A phenylalanine, set in a loop beside a glycine and a pair of prolines, was the most distinctive residue of this site on acyl-coenzyme A thioesterase THEM4 from Actinomycetota. Around it lay further loops bearing arginines, aspartates and small hydrophobic side chains. The binder was a helical minibinder of 83 residues. All structures were predicted, and every outcome was computed from those models rather than measured.

Target sequence: MSAELAAAVRRLALALHSHETDNVDEAIAIAGLDDLTAALQNGQRRLRWYERDPDPSRRPRGRELTAWSGALNAAAPPMTLGEGKLDDGRPTIDGRVCLDRLREGPPGFVHGGVVAGLFDEVMGAAQRLTKQPGAMTGRLTLRYRRPTPLDTDLLFRAWIEDDRSRRVLVRAACYIDAVEHGSPTAEAEAMFVRGAR

Starting binder: MSDEEIERKARELVERAVAYLRRRGKTDPRNIARLAYSIAVDEFVPDRGMEEFYRDYLEKLEAVAGGDLEALVRAVAEIIRSS

Below, residues numbered 98 or higher belong to the target, and all others to the binder. Initially, helix 1 lay near the target's Asp153 and Ala178, helix 2 ran from Phe109 to Ser183, and helix 3 covered Phe109 and Pro147. Each candidate was made from the best design so far, called the template, and compared with it.

## Candidate 1: helices and the first loop

R24L, K26Y, N31Q and M50A together were predicted to be harmful. In the template, Arg24 formed a salt bridge with the target's Asp153, Lys26 lay against Cys98, Asn31 against Asp151, and Met50 against Arg146 and Pro147. The candidate could not be placed reliably, so its contacts were unknown. Removing positive charge beside the aspartates may have contributed, but no mutation was isolated.

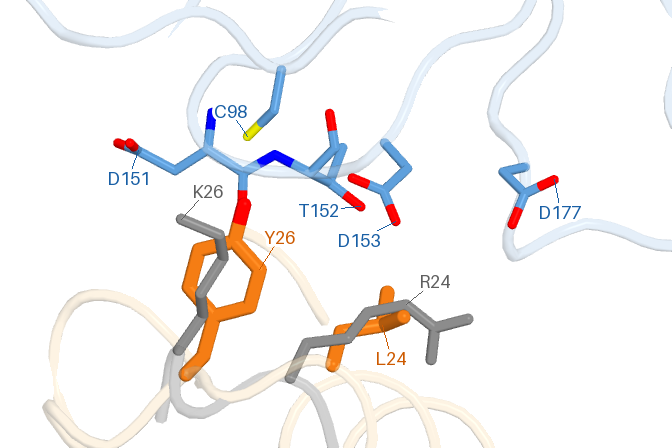
K26Y and R24L near Cys98, Asp151 and Asp153, with the variant laid onto the earlier pose (old side chains gray, new ones orange, target residues blue). The close-ups each come from a single predicted structure, whose polar contacts are dashed; the text counts only contacts that most of the models share.

## Candidate 2: around the end of helix 2

Combining T27A, D42S, E43Q and R48L gave a predicted gain. Asp42 had formed a salt bridge with the target's Arg146 and hydrogen bonds with Ser183. Ser42 gave up the bridge but paired backbone to backbone with Ser183. Gln43 and Leu48 only grazed the target, and position 27 stayed clear of it.

Elsewhere, the binder's Arg16 reached Glu180 and Pro46 added a backbone hydrogen bond to Arg145, while Lys26 and Asn31 lost their contacts. Better backbone pairing may have helped, although the credit could not be divided. This candidate became the template.

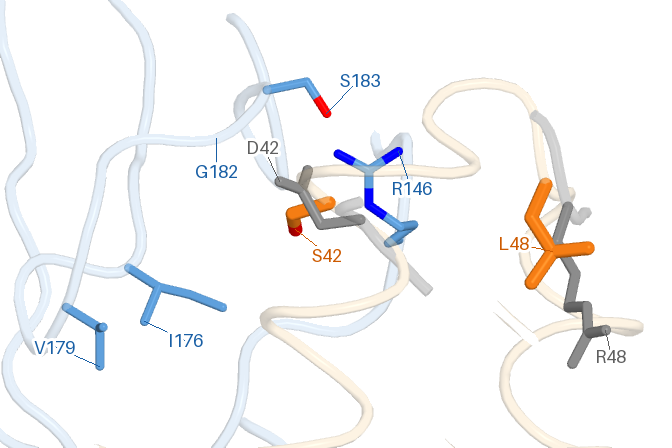
D42S and R48L with the target's Arg146, Val179 and Ser183.

## Candidate 3: related side chains and a proline

A predicted loss followed from R16K, L35F, P46Q and F53Y. Lys16 lacked arginine's contacts with Val179 and Glu180, and Phe35 kept Thr152 but lost Ala178. Gln46 did not retain proline's backbone hydrogen bonds to Arg145 and Arg146, while Tyr53 lost touch with Phe109. Any of these could have outweighed a new hydrogen bond from the binder's Val45 to Ser183.

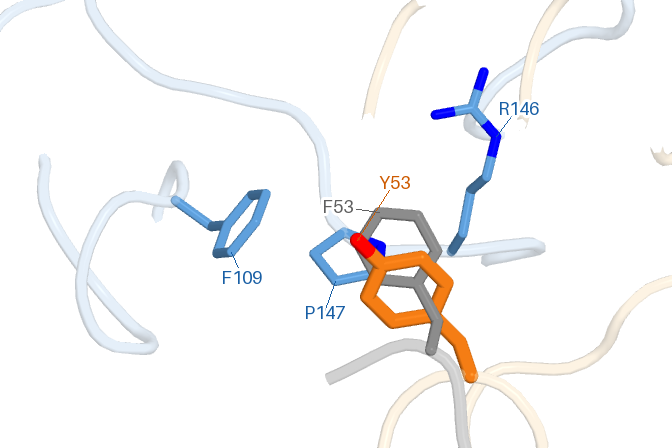
F53Y beside the target's Phe109, Arg146 and Pro147.

## Candidate 4: position 20

Y20E was predicted to be helpful. On helix 1, tyrosine had rested against the target's Thr152, Asp153 and Ala178, hydrogen bonding to Asp153. Glutamate kept the bond to that residue's backbone and added one to Thr152, despite bringing like charges close together.

The binder's Arg16 traded Glu180 for the backbone of Ala178, Arg24 reached Cys98, and Leu35 reached Pro149. Removing the ring perhaps let these neighbours settle more favorably. Glu20 was carried forward.

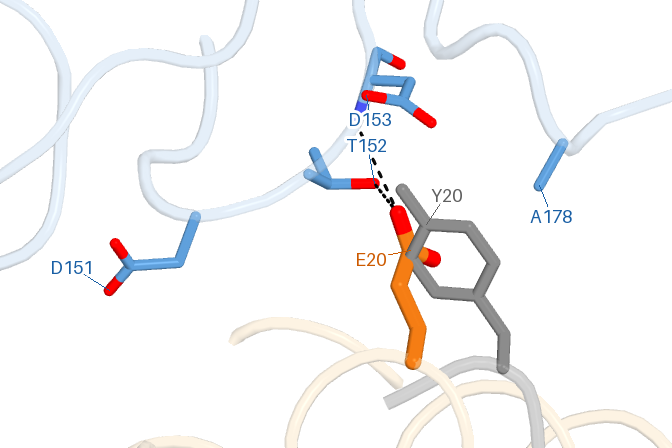
Y20E among the target's Asp151, Thr152, Asp153 and Ala178.

## Candidate 5: position 24

R24W produced a large predicted loss. Tryptophan preserved arginine's contact with the target's Cys98 but could not replace its salt bridge to Asp153. This part of helix 1 therefore appeared to need positive charge, a reading consistent with the earlier candidate containing Leu24.

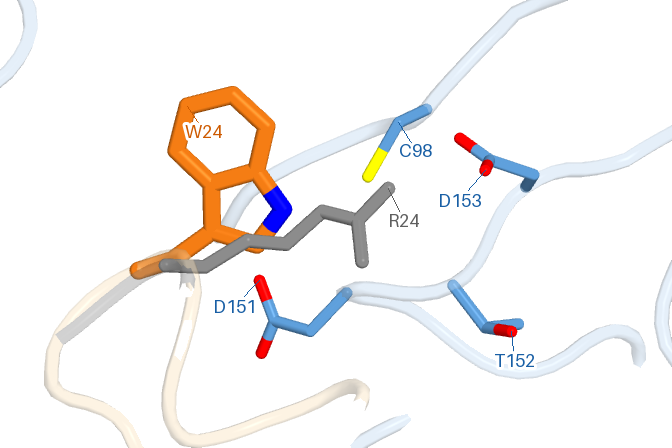
R24W near the target's Cys98 and Asp153.

## Candidate 6: helix 3 and other positions

The set L21A, L48Q, Y54L and Y57W was predicted to be very harmful. Tyr54 had covered the target's Pro106, Phe109 and Pro147, whereas leucine reached only Pro147. Trp57 merely brushed the Phe109 ring that Tyr57 had leaned on. Ala21 lost a faint contact with Asp151, Gln48 remained peripheral, and Leu35 left Pro149. Poorer aromatic packing was a plausible, though unisolated, cause.

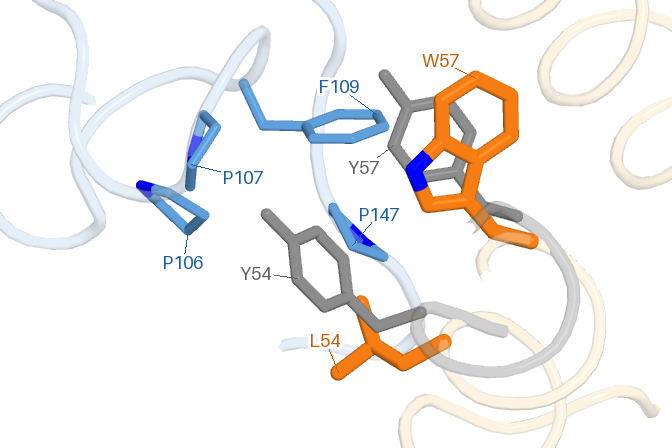
Y54L and Y57W with the target's Pro106, Phe109 and Pro147.

## Candidate 7: position 34

With R34F, the predicted loss was large. The helix 2 arginine had lain against the target's Gly108 and Phe109, and phenylalanine kept only Gly108. A long, flexible side chain with a flat, charged tip probably fitted this loop better than a rigid ring held near the backbone.

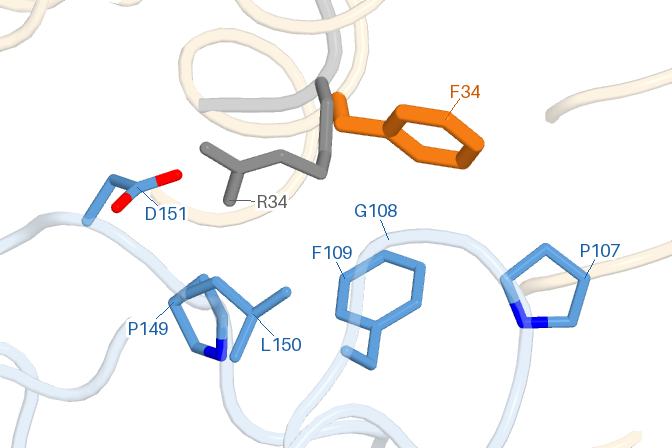
R34F beside the target's Gly108 and Phe109.

## Candidate 8: charge and size

L21N, V41E, S42R and M50Y were jointly predicted to be very harmful. Leu21 had grazed the target's Asp151, Val41 had met Arg146, Ser42 had paired with Ser183, and Met50 had rested on Tyr144, Arg146 and Pro147. No dependable binding arrangement emerged. The larger side chains may have crowded the Arg146 region, but the model could not establish this.

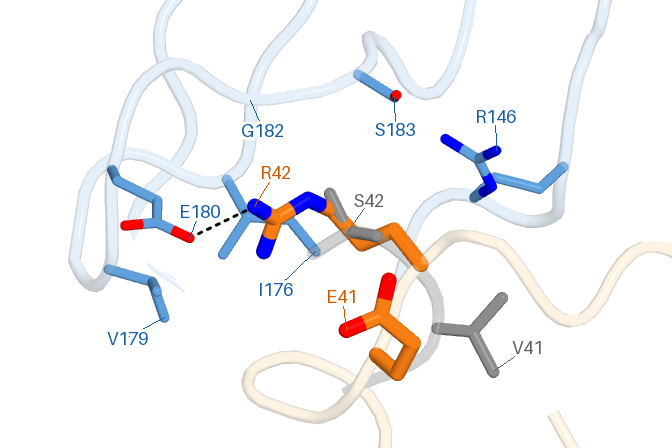
S42R and V41E with the target's Arg146, Val179 and Ser183.

## Candidate 9: position 21

L21V led to a predicted loss. Valine dropped leucine's light contact with the target's Asp151, and the neighbouring Glu20 lost its hydrogen bond and packing with Thr152. New contacts from Arg24 to Thr152 and from Met50 to Arg145 did not compensate. Leucine may have acted indirectly, by positioning helix 1.

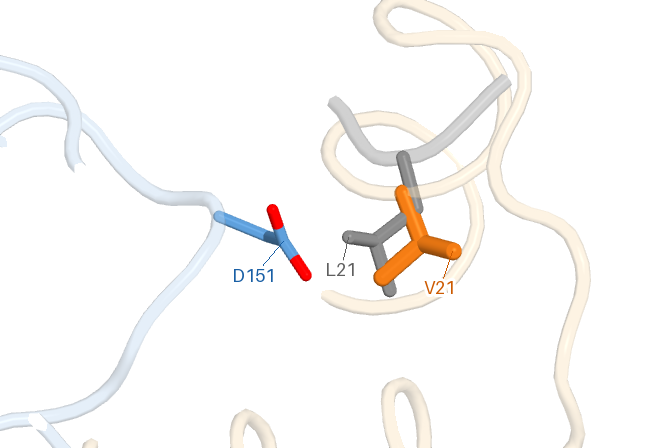
L21V near the target's Asp151.

## Candidate 10: position 43

Q43R was predicted to be harmless, with no clear gain. At the end of helix 2, glutamine had rested against the target's Val179. Arginine only skimmed Val179, Glu180 and Gly182 and formed no salt bridge, suggesting a tolerant edge position. The template kept Gln43.

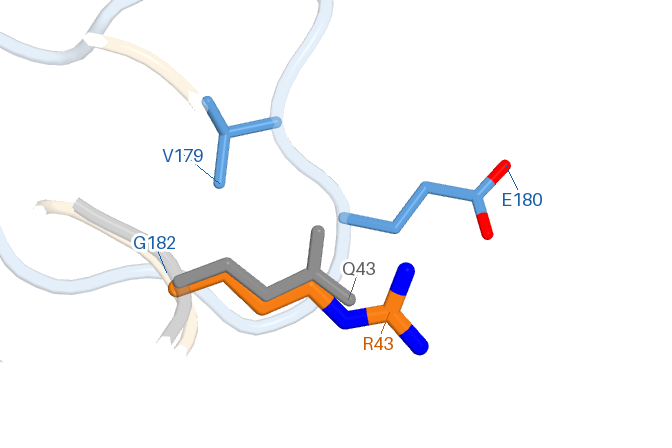
Q43R near the target's Val179, Glu180 and Gly182.

## Candidate 11: across the three helices

A large predicted loss accompanied R16L, I39V, V41G and Y57D. Arg16 had hydrogen bonded to the backbone of the target's Ala178, while Ile39, Val41 and Tyr57 had covered Val179, Arg146 and Phe109, respectively. The candidate's placement was too uncertain to interpret. Reduced hydrophobic surface and a helix-weakening glycine were both possible causes.

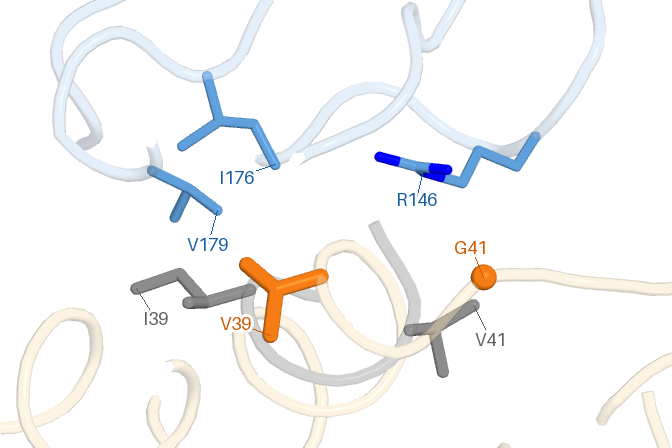
I39V and V41G with the target's Arg146, Ile176 and Val179.

## Candidate 12: position 34

R34Q was predicted to be harmful. Glutamine retained the target's Phe109 but lost Gly108, the reverse of what phenylalanine had done. Neither replacement spanned both residues, which suggested that arginine's reach mattered here, perhaps along with its charge.

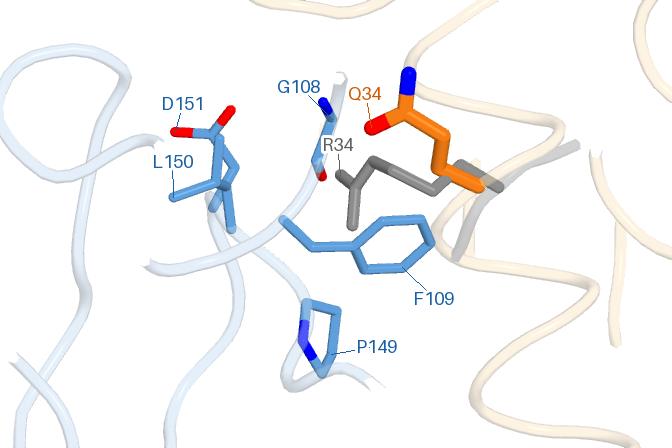
R34Q beside the target's Gly108 and Phe109.

## Candidate 13: position 21

For L21W, the outcome was a predicted loss. Tryptophan did not keep leucine's slight contact with the target's Asp151, and the binder's Lys26 lost its packing and salt bridge with that aspartate. Both smaller and larger replacements had now disturbed nearby residues, implying that leucine's shape supported the contacts around it.

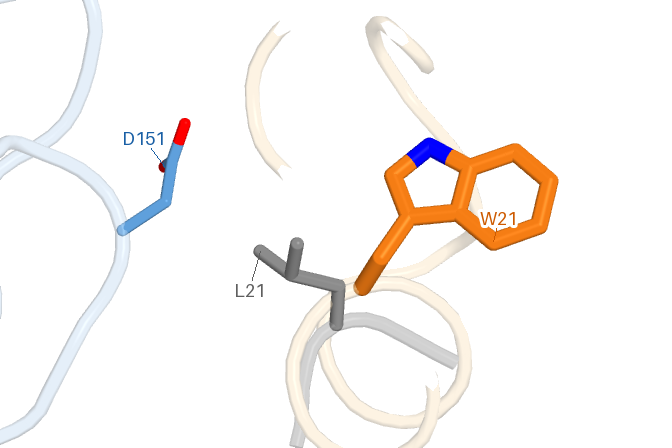
L21W near the target's Asp151.

## Candidate 14: position 16

R16V brought a predicted gain. Arginine's hydrogen bond to the backbone of the target's Ala178 disappeared, and valine only lightly met Ala178 and Val179. The binder's Glu20 shifted its packing from Thr152 to Ala178, Arg24 reached Thr152, and Gln43 hydrogen bonded to the backbone of Glu180.

A compact side chain may have let these neighbours fit better. The earlier Lys16 and Leu16 had come with other mutations and offered no clean comparison. This candidate became the template.

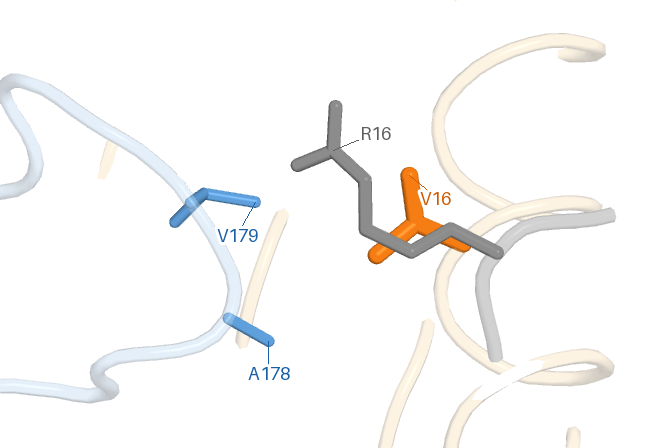
R16V beside the target's Ala178 and Val179.

## Candidate 15: position 46

P46Y was predicted to be very harmful. In the loop after helix 2, proline's backbone had hydrogen bonded to the target's Arg145 and Arg146, which tyrosine only brushed. The binder shifted: Ser38 and Val41 met Phe109, but Arg24 and Lys26 lost their packing against Asp151. Proline's ring had probably held the loop in a shape suited to those bonds.

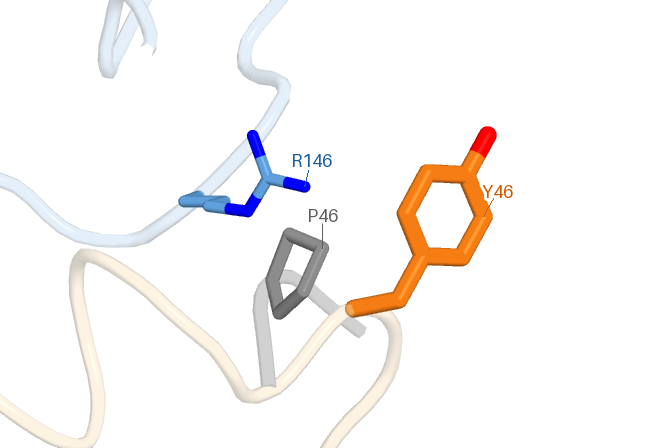
P46Y near the target's Arg146, with the old binder laid onto the new pose.

## Candidate 16: position 46

P46A caused a large predicted loss. Alanine lacked the backbone bonds to the target's arginines and kept only a faint contact with Arg146. The binder moved again, with Arg24 leaving Asp151 and Thr152. Because a small side chain also fared badly, lost rigidity seemed a better explanation than crowding.

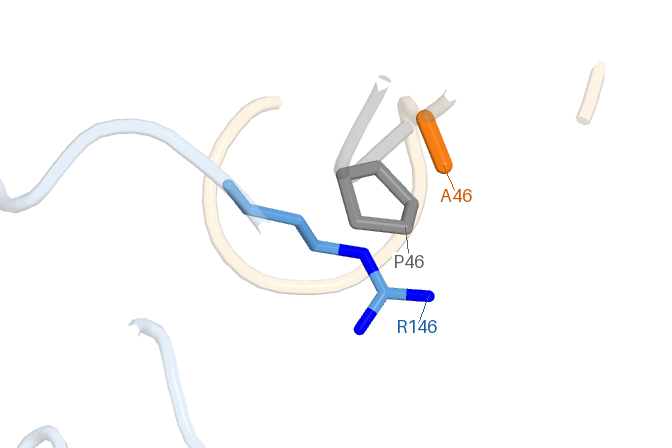
P46A near the target's Arg146, with the old binder laid onto the new pose.

## Candidate 17: position 48

L48T was predicted to be harmless, leaving the outcome essentially unchanged. Leucine had sat loosely by the target's Arg145 and Arg146. Threonine lay against Arg146 and bonded to it through the binder's backbone, while Val16 settled against Val179. The contacts did not explain why these additions brought no gain. Leu48 was retained.

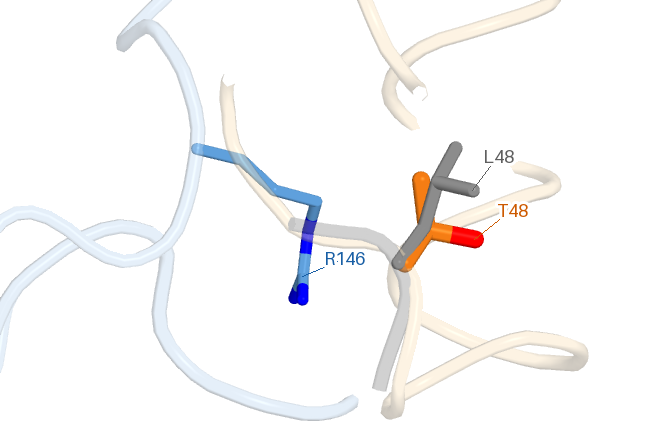
L48T beside the target's Arg146.

## The final design

Candidate 14 was the best overall, carrying R16V, Y20E, T27A, D42S, E43Q and R48L. Its interface was modelled with confidence, and its predicted gain over the starting binder was large.

Final binder: MSDEEIERKARELVEVAVAELRRRGKADPRNIARLAYSIAVSQFVPDLGMEEFYRDYLEKLEAVAGGDLEALVRAVAEIIRSS

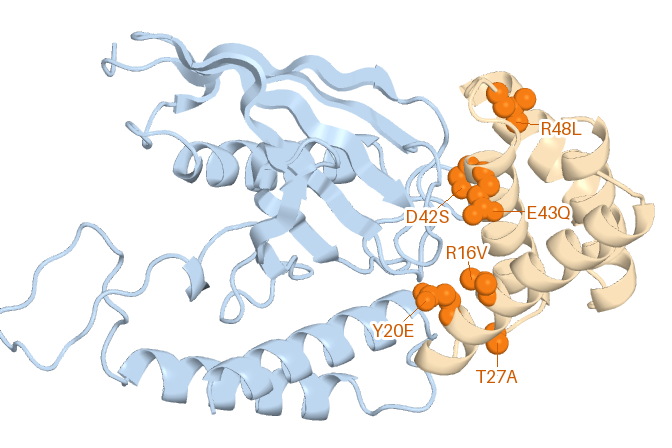
The whole final complex, with the target pale blue, the binder pale orange and side chains that differ from the start as orange spheres.

At the target's Asp151 and Asp153, the predictions favored positive charge, supplied by the binder's Arg23, Arg24 and Lys26. Nearby, they preferred leucine at 21, glutamate over tyrosine at 20, and valine over arginine at 16. The Gly108 and Phe109 loop was best served by arginine at 34.

Along Arg145 and Arg146, the models favored proline at 46, with Ser42 pairing its backbone with Ser183. Phe53 and Tyr54 covered Phe109 and Pro147, while Leu35, Ile39, Val41 and Met50 supplied further hydrophobic packing, although these positions were changed only in groups. Positions 43 and 48 tolerated alternatives.

Overall, the predictions argued against replacing Arg24 or Arg34 with aromatic rings, resizing Leu21, or removing Pro46, and more tentatively against thinning the hydrophobic cover of Phe109 and Pro147.